Biochemist: The target is a protein-tyrosine-phosphatase from Bdelloidea: MDNIIKTRLINELNANNEELKSLENLLKIQKEKSNKQMINNFEPSIIIEDFLYHGDLAHAIDINLLVDLNIKNIINLCDCQLDEQIKAIFNLLWIQNLEDDFHGNINKYFDQTNQFLFECKEKNEKVLVHCQAGISRSSSIVLAYLIRYNNLSLEKAYEYLLEKRPIAAPNCGFLIQLIRYEKEIKKSKSP

The starting design is a 64-residue minibinder: SEREEARSAEVIAKMKGVIEKNGEKMRESESQEEREELAREADRQVKELYDWMMKKDKEDRERQ

Folding the sequences together gives this model.
């Protein structure tokens, strides 16, 4: 892990040694698994069959694709608003003002996006989670769901996500926030 | 026109080439800081392509 990144995580996010060790393990997983090139990106990645799709802005604006996949719900993490036509057809959650950097407080959205995804799952409806390139912001939201509802450690969730979408790569600030979210979830599950 | 469509296709192909080259750099990078900056650059490049396409589509509709 780069010394510049480590220093920023300590000073700006108050990361402790335990969190930095967990992050180092996640970055090793990323490096090992991201060597696989995606064959193509014509369709969003299937994360959970018949339910959870992960993609980019090009997928989110392709109405014919979304209809053909029977996707009815969208979480948009882009800076840009989706067209009025898309808003009229799909059930949309738009998370505005979230930058892909260490200062992005993505953790404050985990409960909201997880509730939205839970409701889609209860209705047996498919959902697309996307940002602009489908690399950092949307990956973090997908990971938050997997650790909350699929009984996976963050490391196992990241291994699983990378197998389905090899370009997934949350920034280190987002990964620290996910490590903290995992710990929060473990505390709430203790008898 | 065919000439305008061919020029538009060239612009789109060039922008997609830039996105592809960025992805290649990201896979080859040994620096986590560089990989994160390249991921943000990918976001910008995809947004630029999208904005160009939406502007072009609006201009075409206004001519009709």

How does it sit?

Structural biologist: Mostly on its second helix, which runs from target D2 and C172, past Q132 and R137, to L57 and I61. Its first helix touches target I135 and Q37. All structures and binding effects here are computed, not measured, and may be mistaken.

Biochemist: Binder D43 forms a salt bridge with target R137 and hydrogen bonds with Q132 and A133, while binder Y50 rests on target L57 and I61. What effect does D43N/Y50F have?

Structural biologist: Predicted binding suffers badly, and no reliable pose emerges. Losing the aspartate's charge may be responsible, but the tyrosine's hydroxyl goes at the same time.

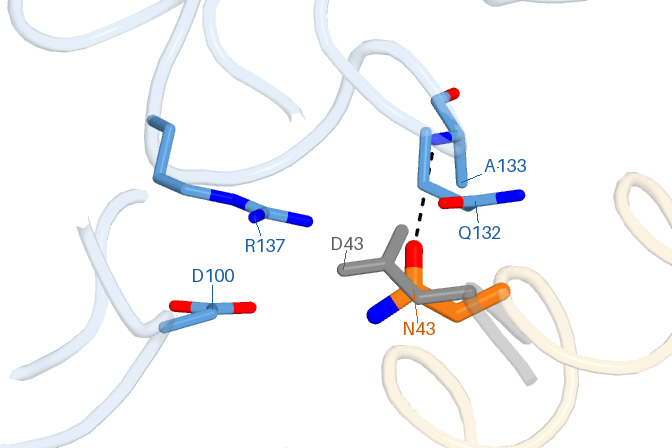
D43N beside target D100, Q132, A133 and R137, with the old side chain gray, the new one orange and target residues blue. Here and below, any dashes link polar atoms that lie close in one sampled model; the text counts only contacts that most of the models share.

Biochemist: Binder D43 also lies near the like charge of target D100. How does D43Y alone change binding?

Structural biologist: It sharply erodes predicted binding, leaving the binder's placement uncertain. Despite that repulsion, a small acid probably suits the spot beside target R137 better than a bulky neutral ring.

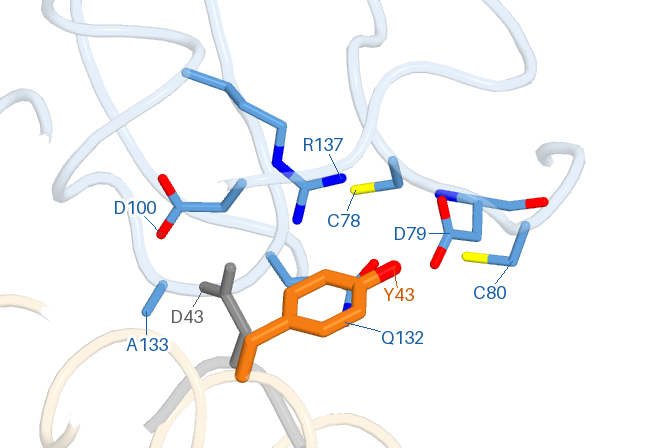
D43Y laid onto the earlier pose, near target C80, D100, Q132 and R137.

Biochemist: Binder S31 hydrogen-bonds to target D2. Does S31A/Y50V, which also replaces the ring against target L57 and I61, give better affinity?

Structural biologist: No, far poorer predicted affinity, with no dependable pose. Alanine lacks the hydroxyl and valine has less reach, so either could be at fault.

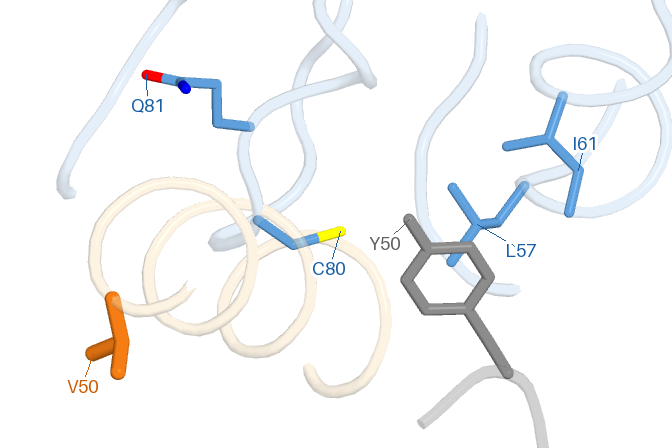
Y50V laid onto the earlier pose, near target L57, I61, C80 and Q81.

Biochemist: Binder Q32 lies against target I5, L27 and C172, with a backbone hydrogen bond to D2. How would you characterise Q32E/Y50I?

Structural biologist: Very unfavourable in the prediction, and the binder finds no clear seat. A new acid near target D2 may be repelled, or the ring at binder position 50 may be missed.

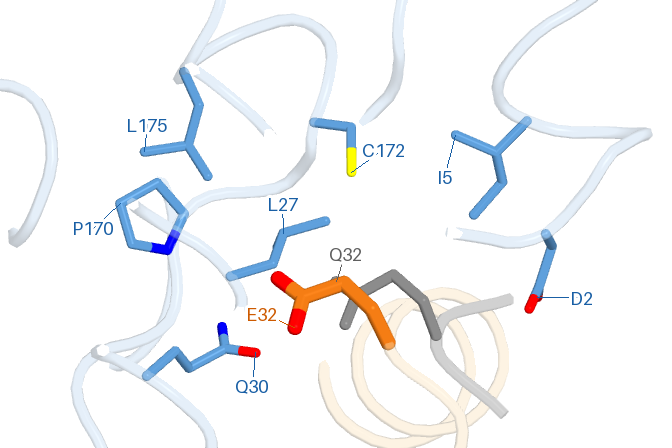
Q32E laid onto the earlier pose, near target D2, I5, L27 and C172.

Biochemist: Binder E36 touches target N171 and hydrogen-bonds to the C172 backbone, and binder K47 touches target C80. What does E36Y/K47Q do?

Structural biologist: It greatly weakens modelled binding. There is no trustworthy pose, so contacts cannot tell us which mutation matters.

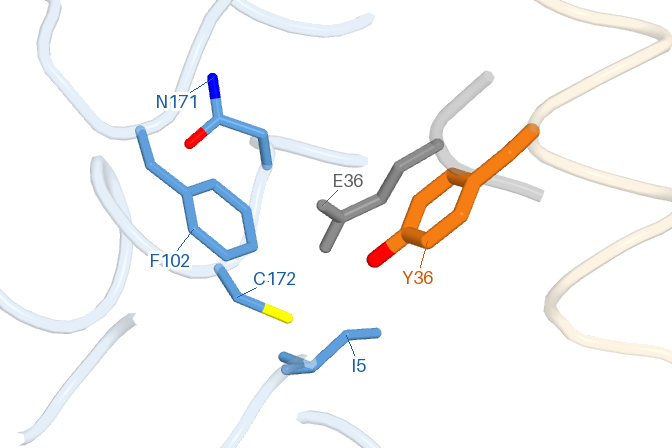
E36Y with target I5, F102, N171 and C172.

Biochemist: Does Q32N, shortening the side chain against target I5, L27 and C172, improve affinity?

Structural biologist: No, expected affinity is much poorer. Binder N32 keeps only target L27, although binder M53 picks up target I61. Glutamine's extra carbon seems necessary to span this patch.

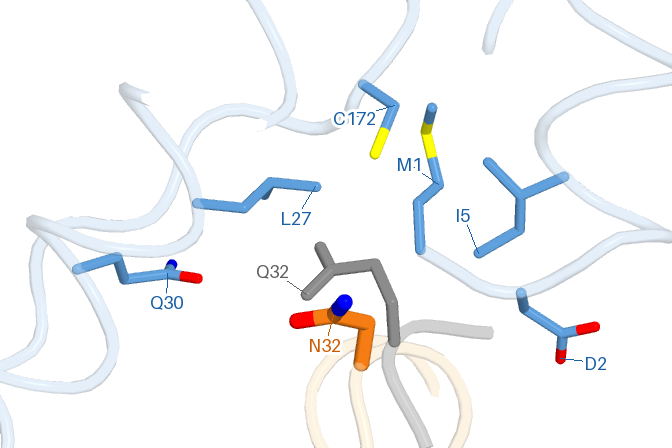
Q32N with target D2, I5, L27 and C172.

Biochemist: Binder Q32 and E36 both meet target C172. What is the effect of Q32R/E36Q?

Structural biologist: Computed binding suffers heavily, with no settled pose, so the starting design remains the best so far. Arginine may fit the largely nonpolar patch poorly, though its effect isn't isolated.

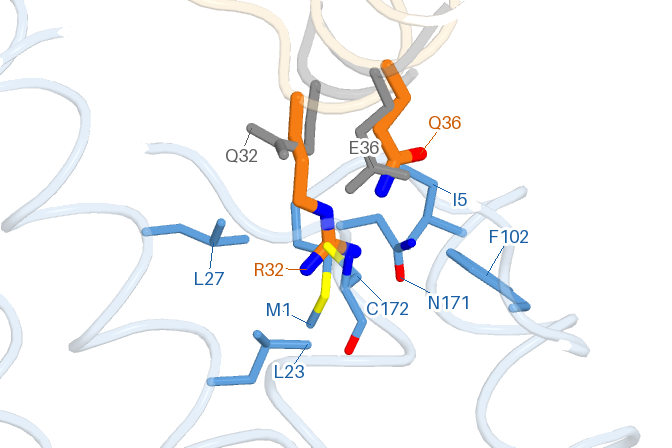
Q32R/E36Q laid onto the earlier pose, near target I5, L27, N171 and C172.

Biochemist: Binder E20 has no steady partner, while binder R40 lies against target D100 and hydrogen-bonds to its backbone. How does E20R/R40M change binding?

Structural biologist: It boosts predicted binding greatly, and both mutations carry forward. Binder R20 lies on target M38 and I39, while binder M40 makes no lasting contact. Binder A13 gains target F42, and binder K16 hydrogen-bonds to target N41, although the hydrogen bonds to target D2 disappear. Closer engagement of the first helix may explain the gain, but neither mutation can take sole credit.

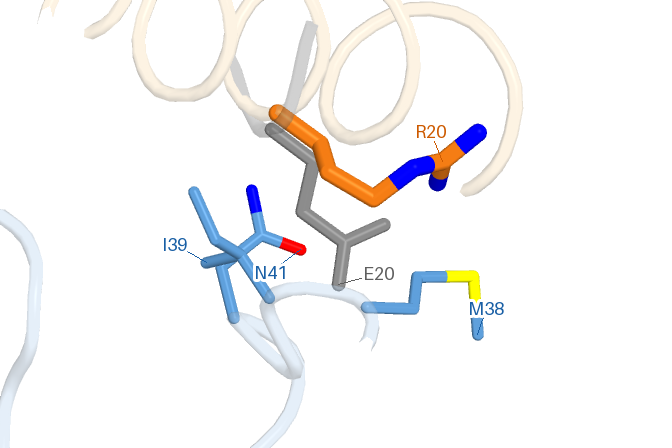
E20R with target M38, I39 and N41, the old binder laid onto the new pose.

Biochemist: Binder R27 now touches target I39 and hydrogen-bonds to the Q37 backbone, and binder R61 grazes target D83. Does R27M/R61Q beat the best design so far?

Structural biologist: No, predicted affinity is about equal, so neither is kept. Binder M27 nestles against target S34, I39, P166 and I167, while binder Q61 brushes target Q85. Added packing may offset the lost hydrogen bond.

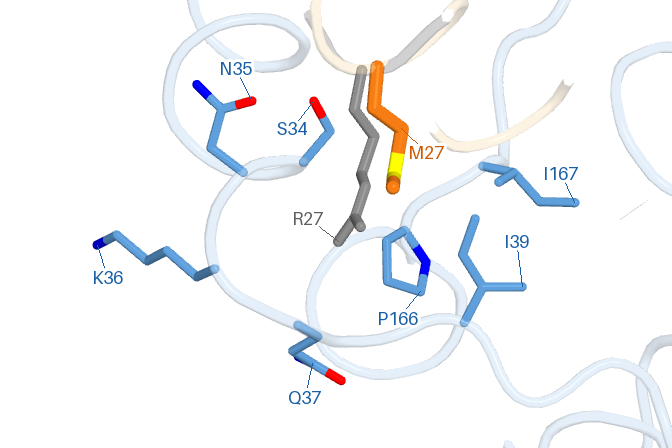
R27M with target S34, Q37, I39, P166 and I167.

Biochemist: Binder E33 sits near another acid, target D2, and binder R35 hydrogen-bonds to target Q30. How would you characterise E33Y/R35K?

Structural biologist: Neutral: modelled binding is essentially unaltered, and the pair is dropped. Binder S31 and the Y33 backbone hydrogen-bond to target D2, but binder K35 hardly reaches target Q30. The changes may cancel.

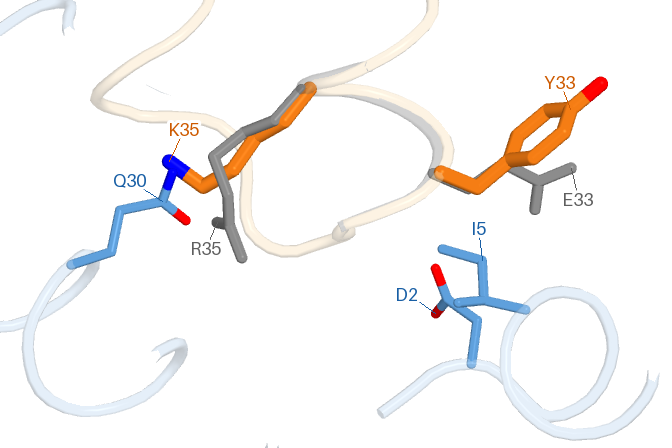
E33Y/R35K with target D2, I5 and Q30.

Biochemist: Binder I19 only skims target N41. What does I19V do to binding?

Structural biologist: It boosts predicted binding and carries forward. Binder V19 settles on target A133, binder I12 gains target I61 and D62, and binder M15 gains target L57. Some contacts go, including binder A13 with target F42 and binder V46 with target A133. The smaller side chain probably lets the first helix seat more snugly.

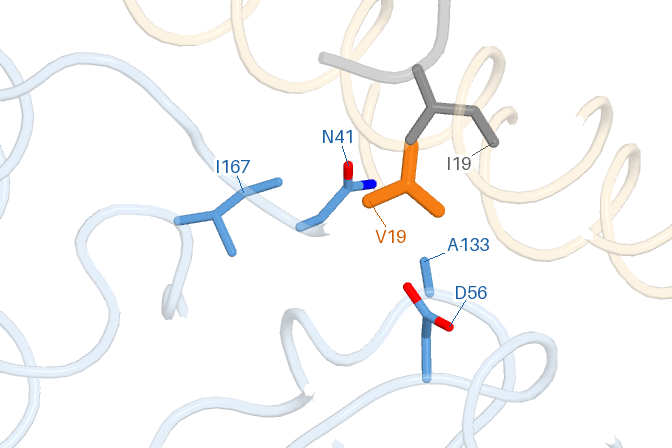
I19V with target N41, D56, A133 and I167.

Biochemist: Binder K16 touches target N41, F42 and A58, hydrogen-bonding to N41 and the F42 backbone. Does K16T improve affinity?

Structural biologist: No, computed affinity is about equal, so lysine stays. Threonine loses target A58 and the bond to F42, and binder R20 and R27 also shed contacts. It still touches target N41 and F42 and bonds to N41 through its own backbone, which may suffice.

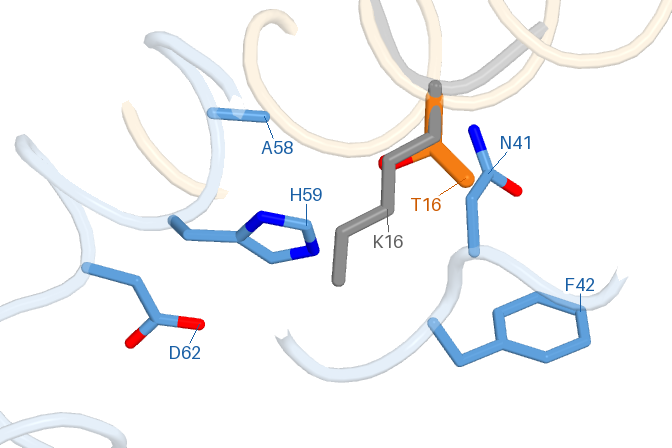
K16T with target N41, F42 and A58.

Biochemist: Binder R20 now leans on target I39 and hydrogen-bonds to N41. What is the effect of R20K?

Structural biologist: Predicted binding is much the same, and arginine stays. Lysine only grazes those residues, and binder K16 stops packing against target N41, so arginine's particular contacts appear dispensable.

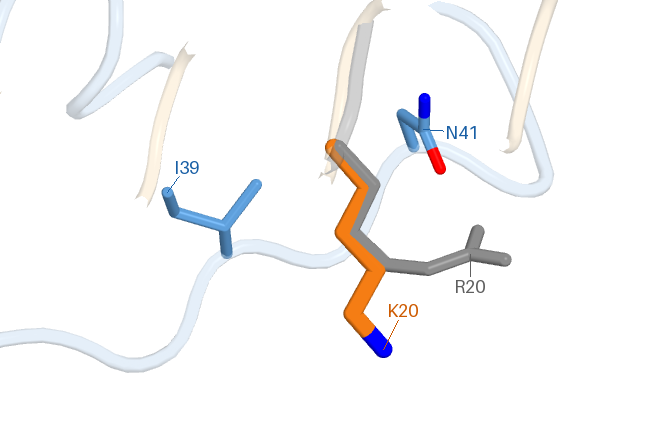
R20K with target I39 and N41.

Biochemist: Binder E33 now makes a backbone hydrogen bond to target D2, despite their like charges. How does E33F change binding?

Structural biologist: It leaves expected binding about as is, and isn't adopted. Phenylalanine keeps that bond and adds contact with target I4. The contacts don't explain why this brings no gain.

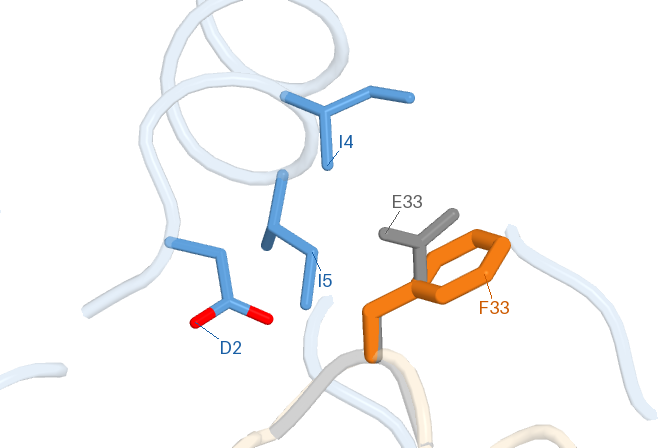
E33F with target D2, I4 and I5.

Biochemist: Binder R27 hydrogen-bonds to the backbone of target S34 and Q37 and touches I39. Does R27K/E33R, which also reverses the charge beside target D2, give better affinity?

Structural biologist: No, about equal predicted affinity, so neither is kept. Binder R33 forms a salt bridge with target D2 and touches I4. Binder K27 loses target S34, keeps Q37 and I39 and adds N35, while binder E24 gains target I39. Both mutated positions seem tolerant.

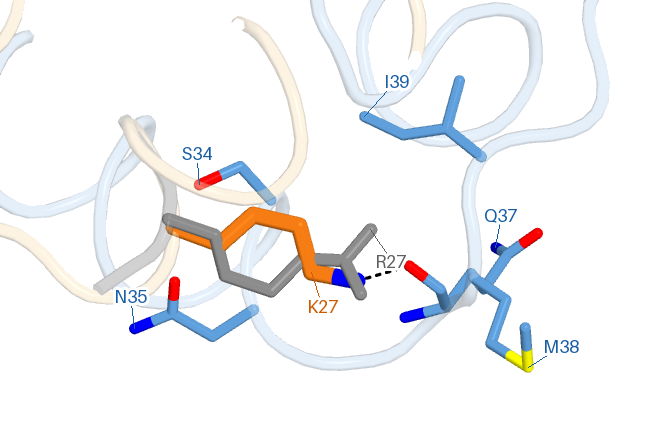
R27K with target S34, N35, Q37 and I39.

Biochemist: Which design is best overall?

Structural biologist: I19V/E20R/R40M, predicted to bind far better than the start, with a confidently modelled interface: SEREEARSAEVIAKMKGVVRKNGEKMRESESQEEREELAMEADRQVKELYDWMMKKDKEDRERQ

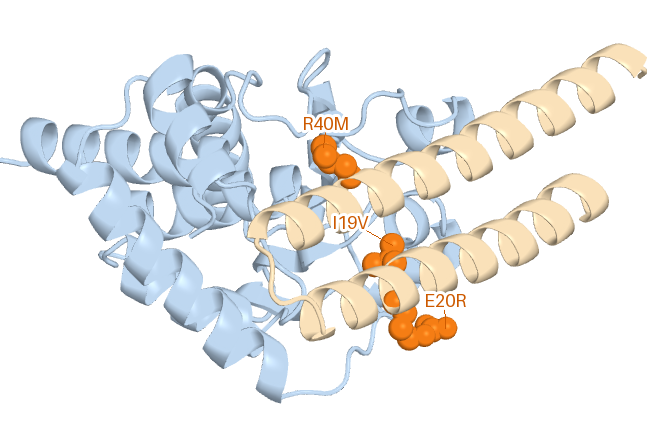
The whole final complex, target pale blue and binder pale orange, with the side chains of I19V/E20R/R40M as orange spheres.

Biochemist: What does this target want from a binder?

Structural biologist: The predictions favor engaging both helices. On the first, they favor a small hydrophobic V19 against target A133, with binder I12 and M15 covering the area around target I61. They also favor R20 together with M40, though lysine serves about equally at 20. Binder positions 16, 27 and 33 accept the alternatives tried without benefit.

On the second helix, they favor a small acid at 43 facing target R137, and glutamine's reach at 32 against target I5, L27 and C172. Avoid a bulky neutral ring at 43 or a shorter amide at 32. Keeping binder S31, E36, K47 and aromatic Y50 also looks prudent, although the evidence for those comes only from paired mutations.